Client: What is the target, and where is the site?

Consultant: It is a DUF1127 domain-containing protein from Alphaproteobacteria, possibly a single domain of it. The site is mostly helical, with a short loop, and mixes hydrophobic and charged side chains.

Client: Here is the target sequence: MTVFESNHASHARPQAVTLARRLTDAAARWLDARRALAAERRRQRLNRQAFRALLGKEDWVYRDMGTTKADVEWAAGLPLEVNASRELDRLRDRAQMGR

And the starting nanobody, numbered sequentially like the target: QVQLQESGGGLVQAGGSLRLSCAASGTLDNVVLMGWYRQAPGKERELVAGIFLGVFINYADSVKGRFTISRDNAKNTVYLQMNSLKPEDTAVYYCAVRLEEPGRRGYTEGYWGQGTQVTVSS

Predicted structure:
Amino acid sequence: MTVFESNHASHARPQAVTLARRLTDAAARWLDARRALAAERRRQRLNRQAFRALLGKEDWVYRDMGTTKADVEWAAGLPLEVNASRELDRLRDRAQMGR
Amino acid sequence: QVQLQESGGGLVQAGGSLRLSCAASGTLDNVVLMGWYRQAPGKERELVAGIFLGVFINYADSVKGRFTISRDNAKNTVYLQMNSLKPEDTAVYYCAVRLEEPGRRGYTEGYWGQGTQVTVSS
């Protein structure tokens, strides 16, 4: 129960409520951004782990993936921030086009 | 041991669509491939679409843009959505799960469905 809802004698209460809401909204946006970044980093690491796992596979795996062990070795060695899957796809596309 | 239950397939007119399903059950550790192969009369079996190590997808060149592989991890089920079907897609389609045996380096065991005829008429 507040007397200020009907009388508006001061800016302190409306301004304090607005500030608290803005801080809450900013914190929520910051947390969302941090979760998105963490998720992207996790995807990058998992993707690189999958590439390293490919290096120990039988030859039929590379054949059926449309690639070569050498190209997988190259992609697995790329810097983490590089999308190794996309770079491998480029090599597969170039090989098809250059035939 | 892995058990596969396939469904879908049949006769469809050119330009039509079909959706194949393959539910896998049993011990699914160290899966290398879940996907679909096909074999037409007089031709060698070929990969149509596969998900490798749960993350890498490849399609045969002849089906790129028309077929989509997807997986429902909760049900261990893989789907092949086949759109814009052509008579040359006529074949027996096989679901495949290939996995690496624990403790047996270099050995991959393959489990195959019974095969589902897909026939595309003009």
């Amino acid at each position: 129960m507040t007397v200020f809802e009907s009388n508006h004698a001061s800016h302190a209460r409306p301004q304090a409520v607005t500030l608290a809401r803005r801080l809450t909204d900013a914190a929520a946006r910051w947390l969302d951004a941090r979760r998105a970044l963490a998720a992207e980093r996790r995807r990058q690491r998992l993707n690189r782990q999958a590439f390293r796992a490919l290096l120990g596979k039988e030859d039929w795996v590379y054949r059926d993936m449309g690639t070569t062990k050498a190209d997988v070795e190259w992609a697995a060695g790329l810097p983490l921030e590089v999308n190794a899957s996309r770079e491998l796809d480029r090599l597969r596309d170039r090989a098809q086009m250059g035939r | 041991q892995v058990q596969l239950q396939e469904s879908g397939g049949g006769l469809v007119q050119a330009g039509g669509s079909l959706r194949l399903s393959c539910a896998a059950s049993g011990t699914l550790d160290n899966v290398v491939l879940m996907g679909w192969y096909r074999q037409a009369p007089g031709k060698e079996r070929e990969l149509v679409a596969g998900i490798f190590l749960g993350v890498f997808i490849n399609y045969a060149d002849s089906v790129k843009g028309r077929f989509t592989i997807s997986r429902d991890n909760a049900k261990n089920t893989v789907y092949l959505q086949m759109n814009s079907l052509k008579p040359e897609d006529t074949a027996v389609y096989y679901c495949a799960v290939r996995l690496e045996e624990p403790g047996r380096r270099g050995y991959t065991e393959g489990y195959w469905g019974q095969g589902t005829q897909v026939t595309v008429s003009s």

How do they meet?

Consultant: The binder's CDR1 lies against target K57, W60 and V61, and CDR2 covers a hydrophobic patch including target L54 and M65. CDR3 reaches target K57, E58 and W60, while framework Y37 hydrogen-bonds to target D64. All structures and binding effects here are computed predictions, not measurements.

Client: Each variant substitutes binder residues in the template, the best design so far. What does V32F+L33Y+R98H do?

Consultant: It comes out ahead in the prediction and becomes the template. Binder F32 keeps valine's contacts with target K57 and V61, trading W60 for L54. Binder Y33 and H98 lie against target W60, as their predecessors do. Binder F52 gains target V61 and Y107 gains target E58, though binder T108 loses its hydrogen bonds to E58. Rings may cover this hydrophobic surface better, but no substitution can take sole credit.

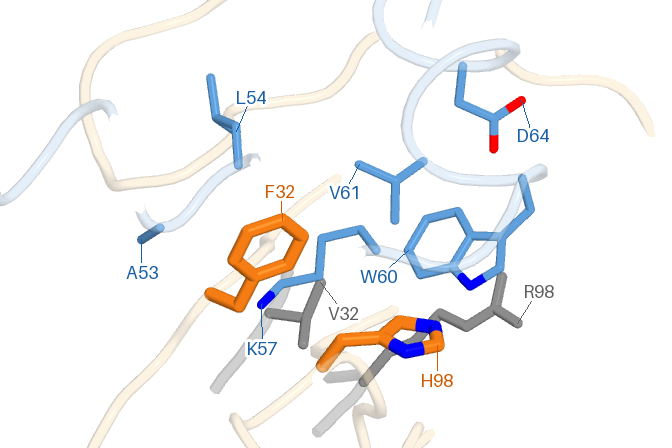
V32F and R98H near target L54, K57, W60 and V61, with old side chains gray, new ones orange and target residues blue. In every panel, a dashed line is a polar contact in that particular model; only those that persist from model to model count as bonds in the text.

Client: What about F32D?

Consultant: Predicted affinity decreases sharply. The phenylalanine rests against target L54, K57 and V61, whereas the aspartate variant has no reliable placement. Burying a charge beside leucine and valine probably costs more than the nearby lysine can repay.

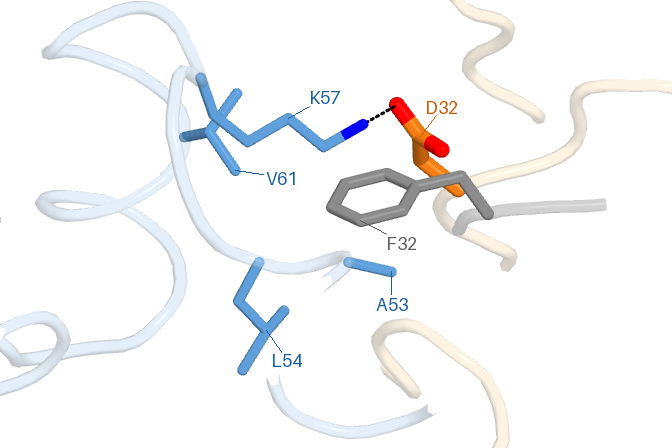
F32D beside target L54, K57 and V61.

Client: And F56I?

Consultant: It scores far below the template. Binder F56 contacts target M65 and L88, and with isoleucine the predicted complex becomes uncertain. Both are hydrophobic, so the ring's size or flat shape seems to matter.

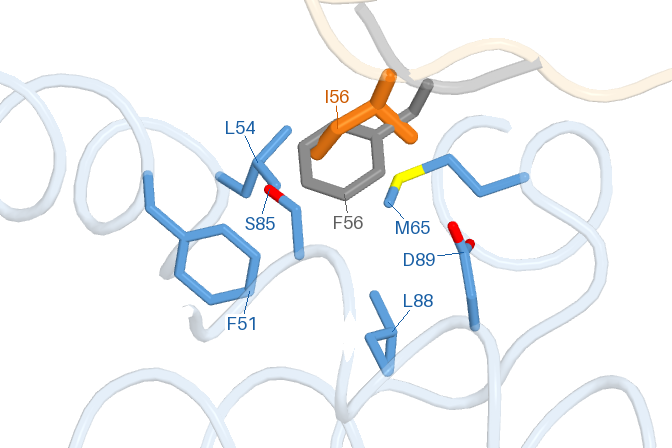
F56I near target M65 and L88.

Client: How does D29F+Y33L+H98R+Y107G fare?

Consultant: It falls far behind in the prediction. Binder L33 loses the tyrosine's contact with target W60, though R98 keeps the histidine's. Binder G107 gives up target E58 and only grazes K57, while position 29 has no stable contact either way. Binder F52 also loses target V61, and binder L53 loses target A53. Removing the tyrosines plausibly loosens the fit.

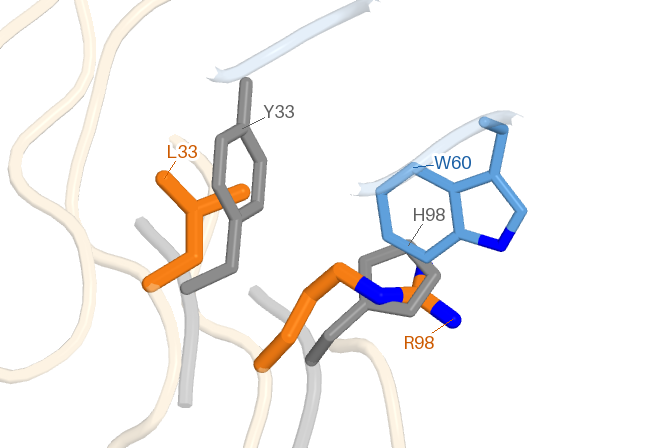
H98R and Y33L around target W60.

Client: What happens with F52L+L53F+F56Y+N58E?

Consultant: Predicted affinity drops steeply, and no dependable arrangement emerges. In the template, binder F52 touches target V61, D64 and M65, and binder L53 touches target A53 and L54. Binder N58 hydrogen-bonds to the backbone of target D64. Glutamate there might be repelled by that aspartate, but the reshaped hydrophobic residues, F56 included, could equally be responsible.

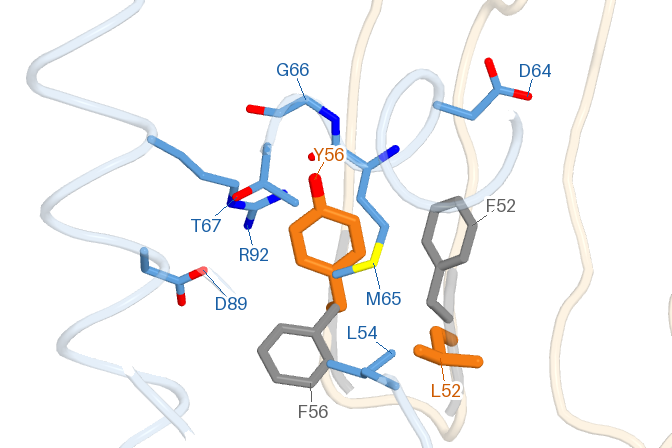
F56Y and F52L overlaid on the template's pose near target L54, D64 and M65.

Client: And F52L+L53N+F56M?

Consultant: This scores well below the template, with no trustworthy binding geometry. Both binder rings that meet target M65 become flexible aliphatic chains, which may fit less snugly. The separate effect of L53N cannot be read from this.

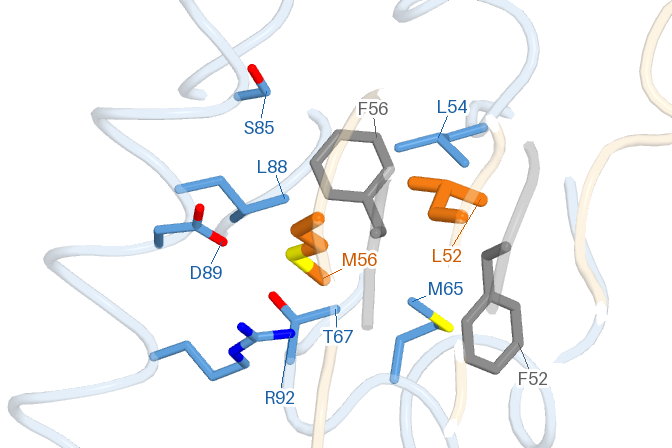
F56M and F52L near target L54, M65 and L88.

Client: What does L53G+N58Y+Y107G give?

Consultant: A large decrease in predicted affinity. Binder G53 merely brushes target A50 instead of contacting A53 and L54, and binder G107 hardly reaches target E58. Binder Y58 lies against target M65 and R92 but lacks asparagine's backbone hydrogen bond. Binder Y33 loses target W60, and binder D61 approaches the like-charged target D93. The cost may be spread across these changes.

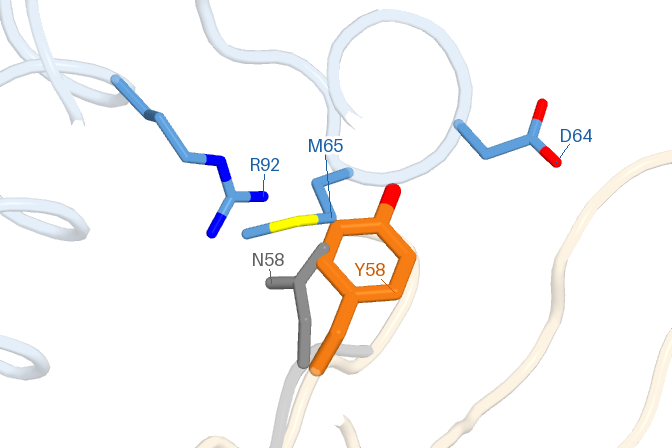
N58Y near target D64, M65 and R92, with the old binder overlaid on the new pose.

Client: How about L53F+F56L+I57W?

Consultant: It comes out far behind, and the prediction cannot settle on a complex. In the template, binder I57 hydrogen-bonds through its backbone to target R92. Bulky rings on either hand may crowd CDR2, while F56L removes the ring against target M65 and L88.

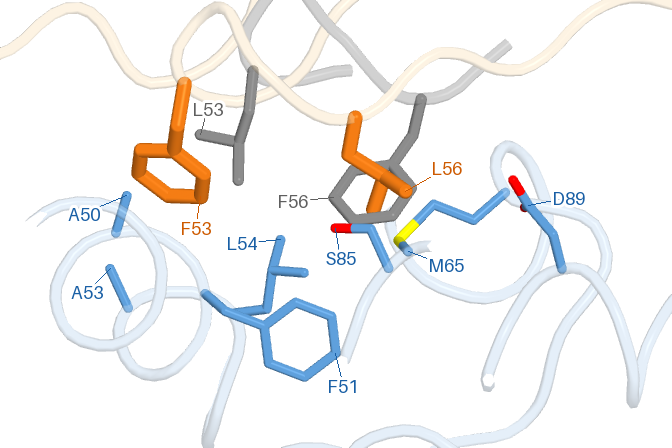
F56L and L53F near target A53, L54 and M65.

Client: What about Y33L alone?

Consultant: Predicted affinity falls markedly. The tyrosine's contact with target W60 gives way to an uncertain pose. Leucine does reach W60 in the starting design, so the preference for a ring may depend on neighbors such as binder F32 and H98.

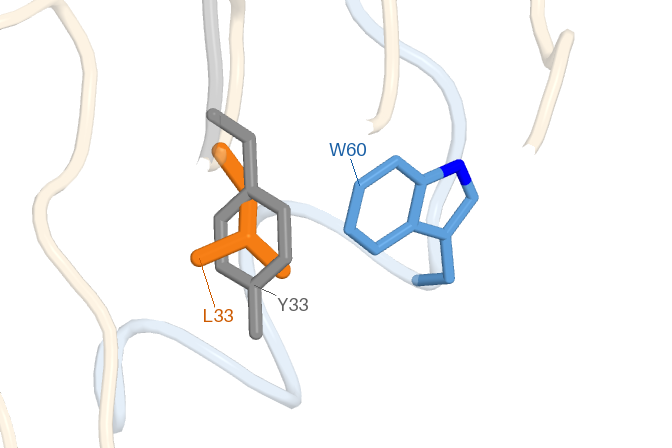
Y33L overlaid on the template's pose beside target W60.

Client: And F32Y+F52L+F56P?

Consultant: The variant scores far lower than the template and has no convincing placement. Binder Y32 brings a hydroxyl toward hydrophobic target L54 and V61, both rings at target M65 disappear, and proline constrains the CDR2 backbone. Any of these could hurt.

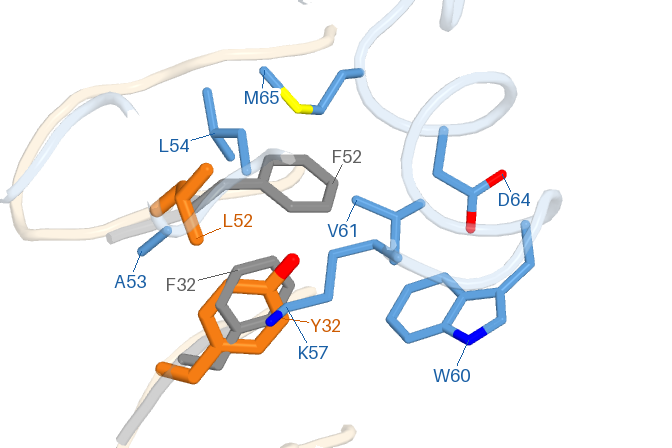
F52L and F32Y overlaid on the template's pose near target L54, V61 and M65.

Client: Where does F32D+F52M+L53M+T108E land?

Consultant: Far behind in the prediction, without a reliable complex. F32D is already damaging alone, so the methionines are hard to judge. Binder T108 only skims target E58 and W60, and glutamate there would put like charges near each other.

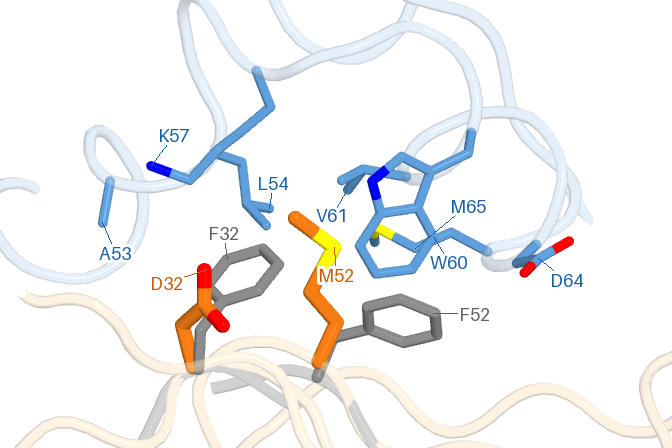
F52M and F32D overlaid on the template's pose near target L54, K57, V61 and M65.

Client: What about F52M+F56L+G106P?

Consultant: Predicted affinity decreases greatly, and the geometry is left unresolved. The binder again loses both rings at target M65. Binder G106 lightly touches target G56, K57 and E58, where proline might force an unsuitable backbone shape.

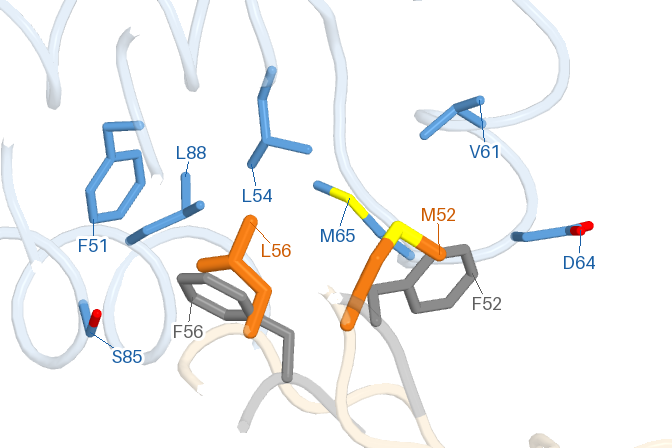
F56L and F52M near target V61, M65 and L88.

Client: And I57L+N58R+G106A?

Consultant: It scores below the template. Binder L57 loses the backbone hydrogen bond to target R92. Binder R58 still touches target M65 and hydrogen-bonds to its backbone instead of D64's, but sits near positive R92. Binder A106 keeps glycine's light contacts. Binder F32 and F52 gain target W60, while binder K64 loses its hydrogen bond to target Q96. Repulsion and lost bonds may outweigh the gains.

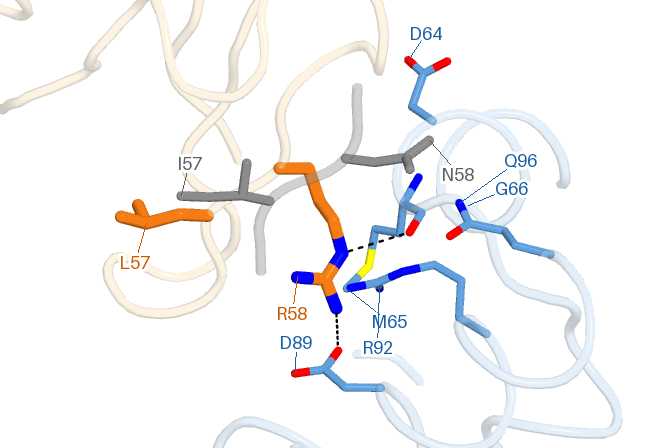
N58R and I57L near target D64, M65 and R92.

Client: What does G106I do?

Consultant: It comes out a long way behind in the prediction. Glycine sits against the target's G56 to E58 loop, and isoleucine leaves no credible pose. A bulky, branched side chain probably lacks room there or restricts the CDR3 backbone.

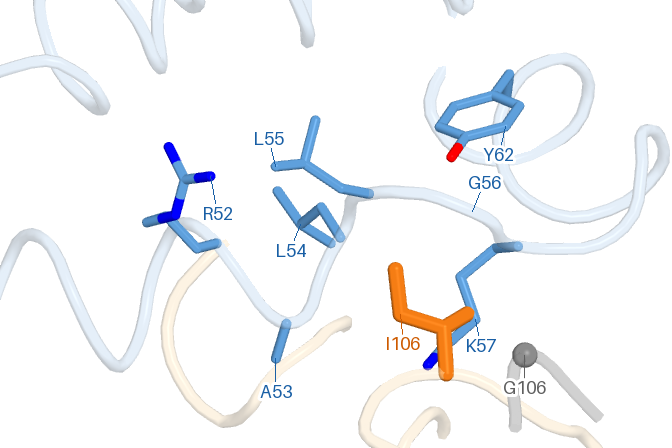
G106I overlaid on the template's pose near target G56 and K57.

Client: How does D29F+E101L+P102R+R104K fare?

Consultant: Predicted affinity increases, and this becomes the template. None of these positions touches the target consistently, before or after, although binder T108 gains a backbone hydrogen bond to target E58. The contacts do little to explain the result; altered loop shape or a more positive charge may contribute.

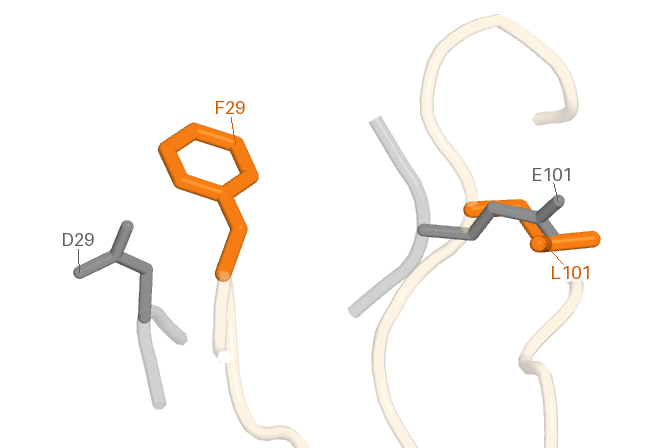
D29F and E101L, with no target residue close enough to be drawn.

Client: What about L53N alone?

Consultant: It scores above the template and is carried forward. Leucine's contacts with target A53 and L54 give way to a hydrogen bond from binder N53 to the backbone of target A50. Binder V55 also gains target F51. A small polar group seems to suit this spot, suggesting that the earlier F52L+L53N+F56M variant suffers from its lost rings.

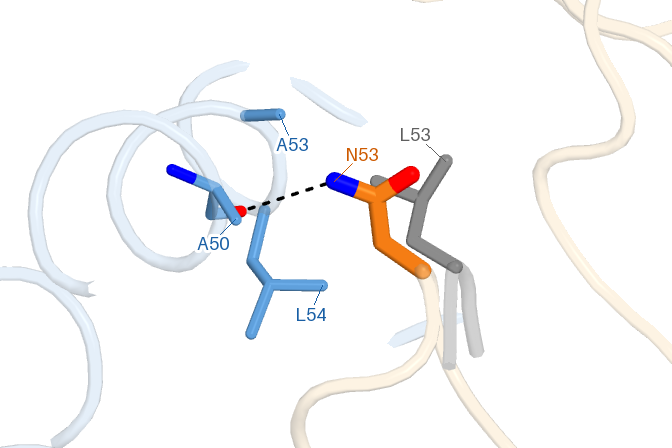
L53N beside target A50, A53 and L54.

Client: And F52V+F56L+Y107H?

Consultant: Predicted affinity is much lower, with no secure placement. In this template binder F56 contacts target M65, S85, L88, D89 and R92, a spread leucine is unlikely to cover. Binder F52 and Y107 also shrink, possibly weakening their contacts with target V61 and E58, respectively.

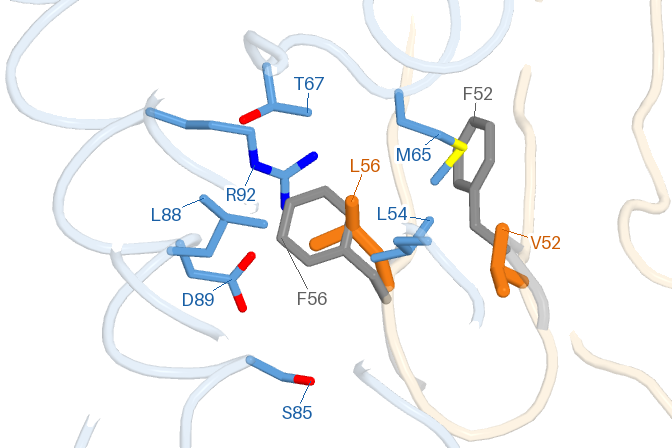
F56L and F52V near target M65, S85, L88 and R92.

Client: What comes of F32L+Y33D+T108S?

Consultant: It lands far below the template, and its modelled pose is doubtful. Binder position 32 loses its ring against target L54, K57 and V61, and position 33 offers target W60 a charge instead of an aromatic face. These seem likelier causes than trimming the lightly engaged binder T108.

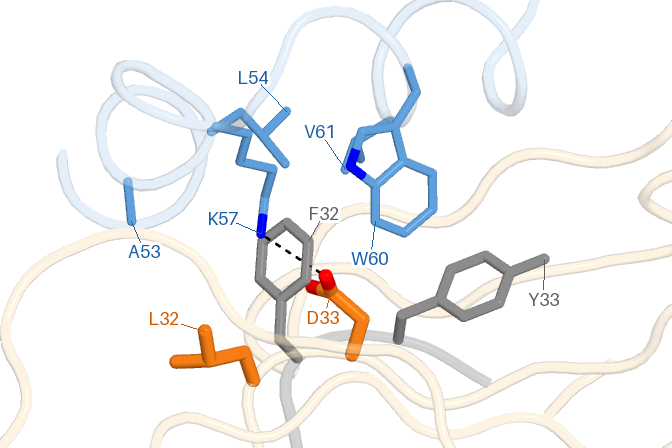
F32L and Y33D near target L54, W60 and V61.

Client: And F52L+N53R+I57R+Y107W?

Consultant: This comes out far behind, with no dependable predicted complex. It replaces the binder's F52 ring and the asparagine bonded to target A50, puts arginine where isoleucine grazes positive target R92, and enlarges the ring at target E58. Their effects cannot be separated.

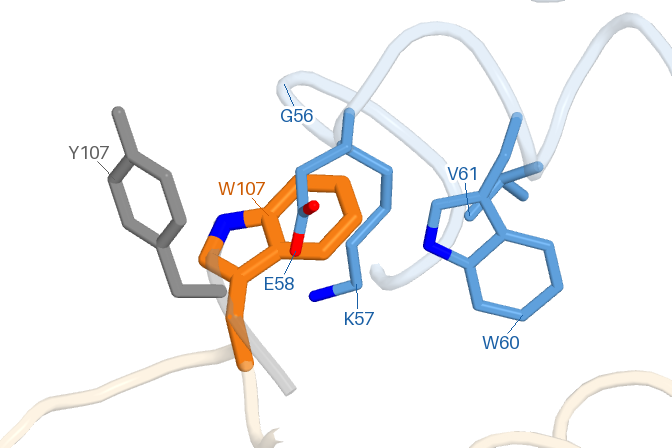
Y107W overlaid on the template's pose near target K57, E58 and W60.

Client: Which design is best overall?

Consultant: The one combining V32F+L33Y+R98H, D29F+E101L+P102R+R104K and L53N. It scores far above the start, with a confidently predicted interface.

Its sequence is: QVQLQESGGGLVQAGGSLRLSCAASGTLFNVFYMGWYRQAPGKERELVAGIFNGVFINYADSVKGRFTISRDNAKNTVYLQMNSLKPEDTAVYYCAVHLELRGKRGYTEGYWGQGTQVTVSS

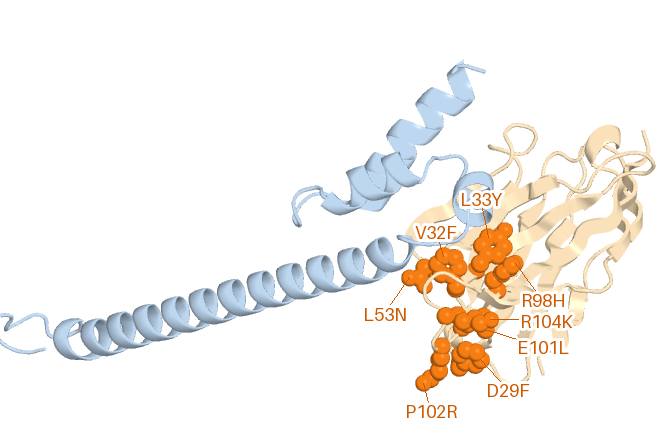
The whole final complex, target pale blue and binder pale orange, with side chains that differ from the start as orange spheres.

Client: So what does this target want from a binder?

Consultant: The predictions favor aromatic rings over its hydrophobic surface: binder F32 at target L54 and V61, Y33 at target W60, and F56 at target M65 and L88. Binder F52, Y107 and H98 also belong to the favored interface, though none is tested alone.

Around those rings, they favor asparagine at binder 53 for the target's A50 backbone, and glycine at binder 106, whose backbone hydrogen-bonds to that of target E58 in the final model. That model also keeps binder Y37 and N58 hydrogen-bonded to target D64, and binder E100 salt-bridged to target K57.

They disfavor a negative charge at binder 32, aliphatic replacements for the rings at 33 and 56, and bulk at 106. More tentatively, they argue against arginine at binder 57 or 58, beside target R92.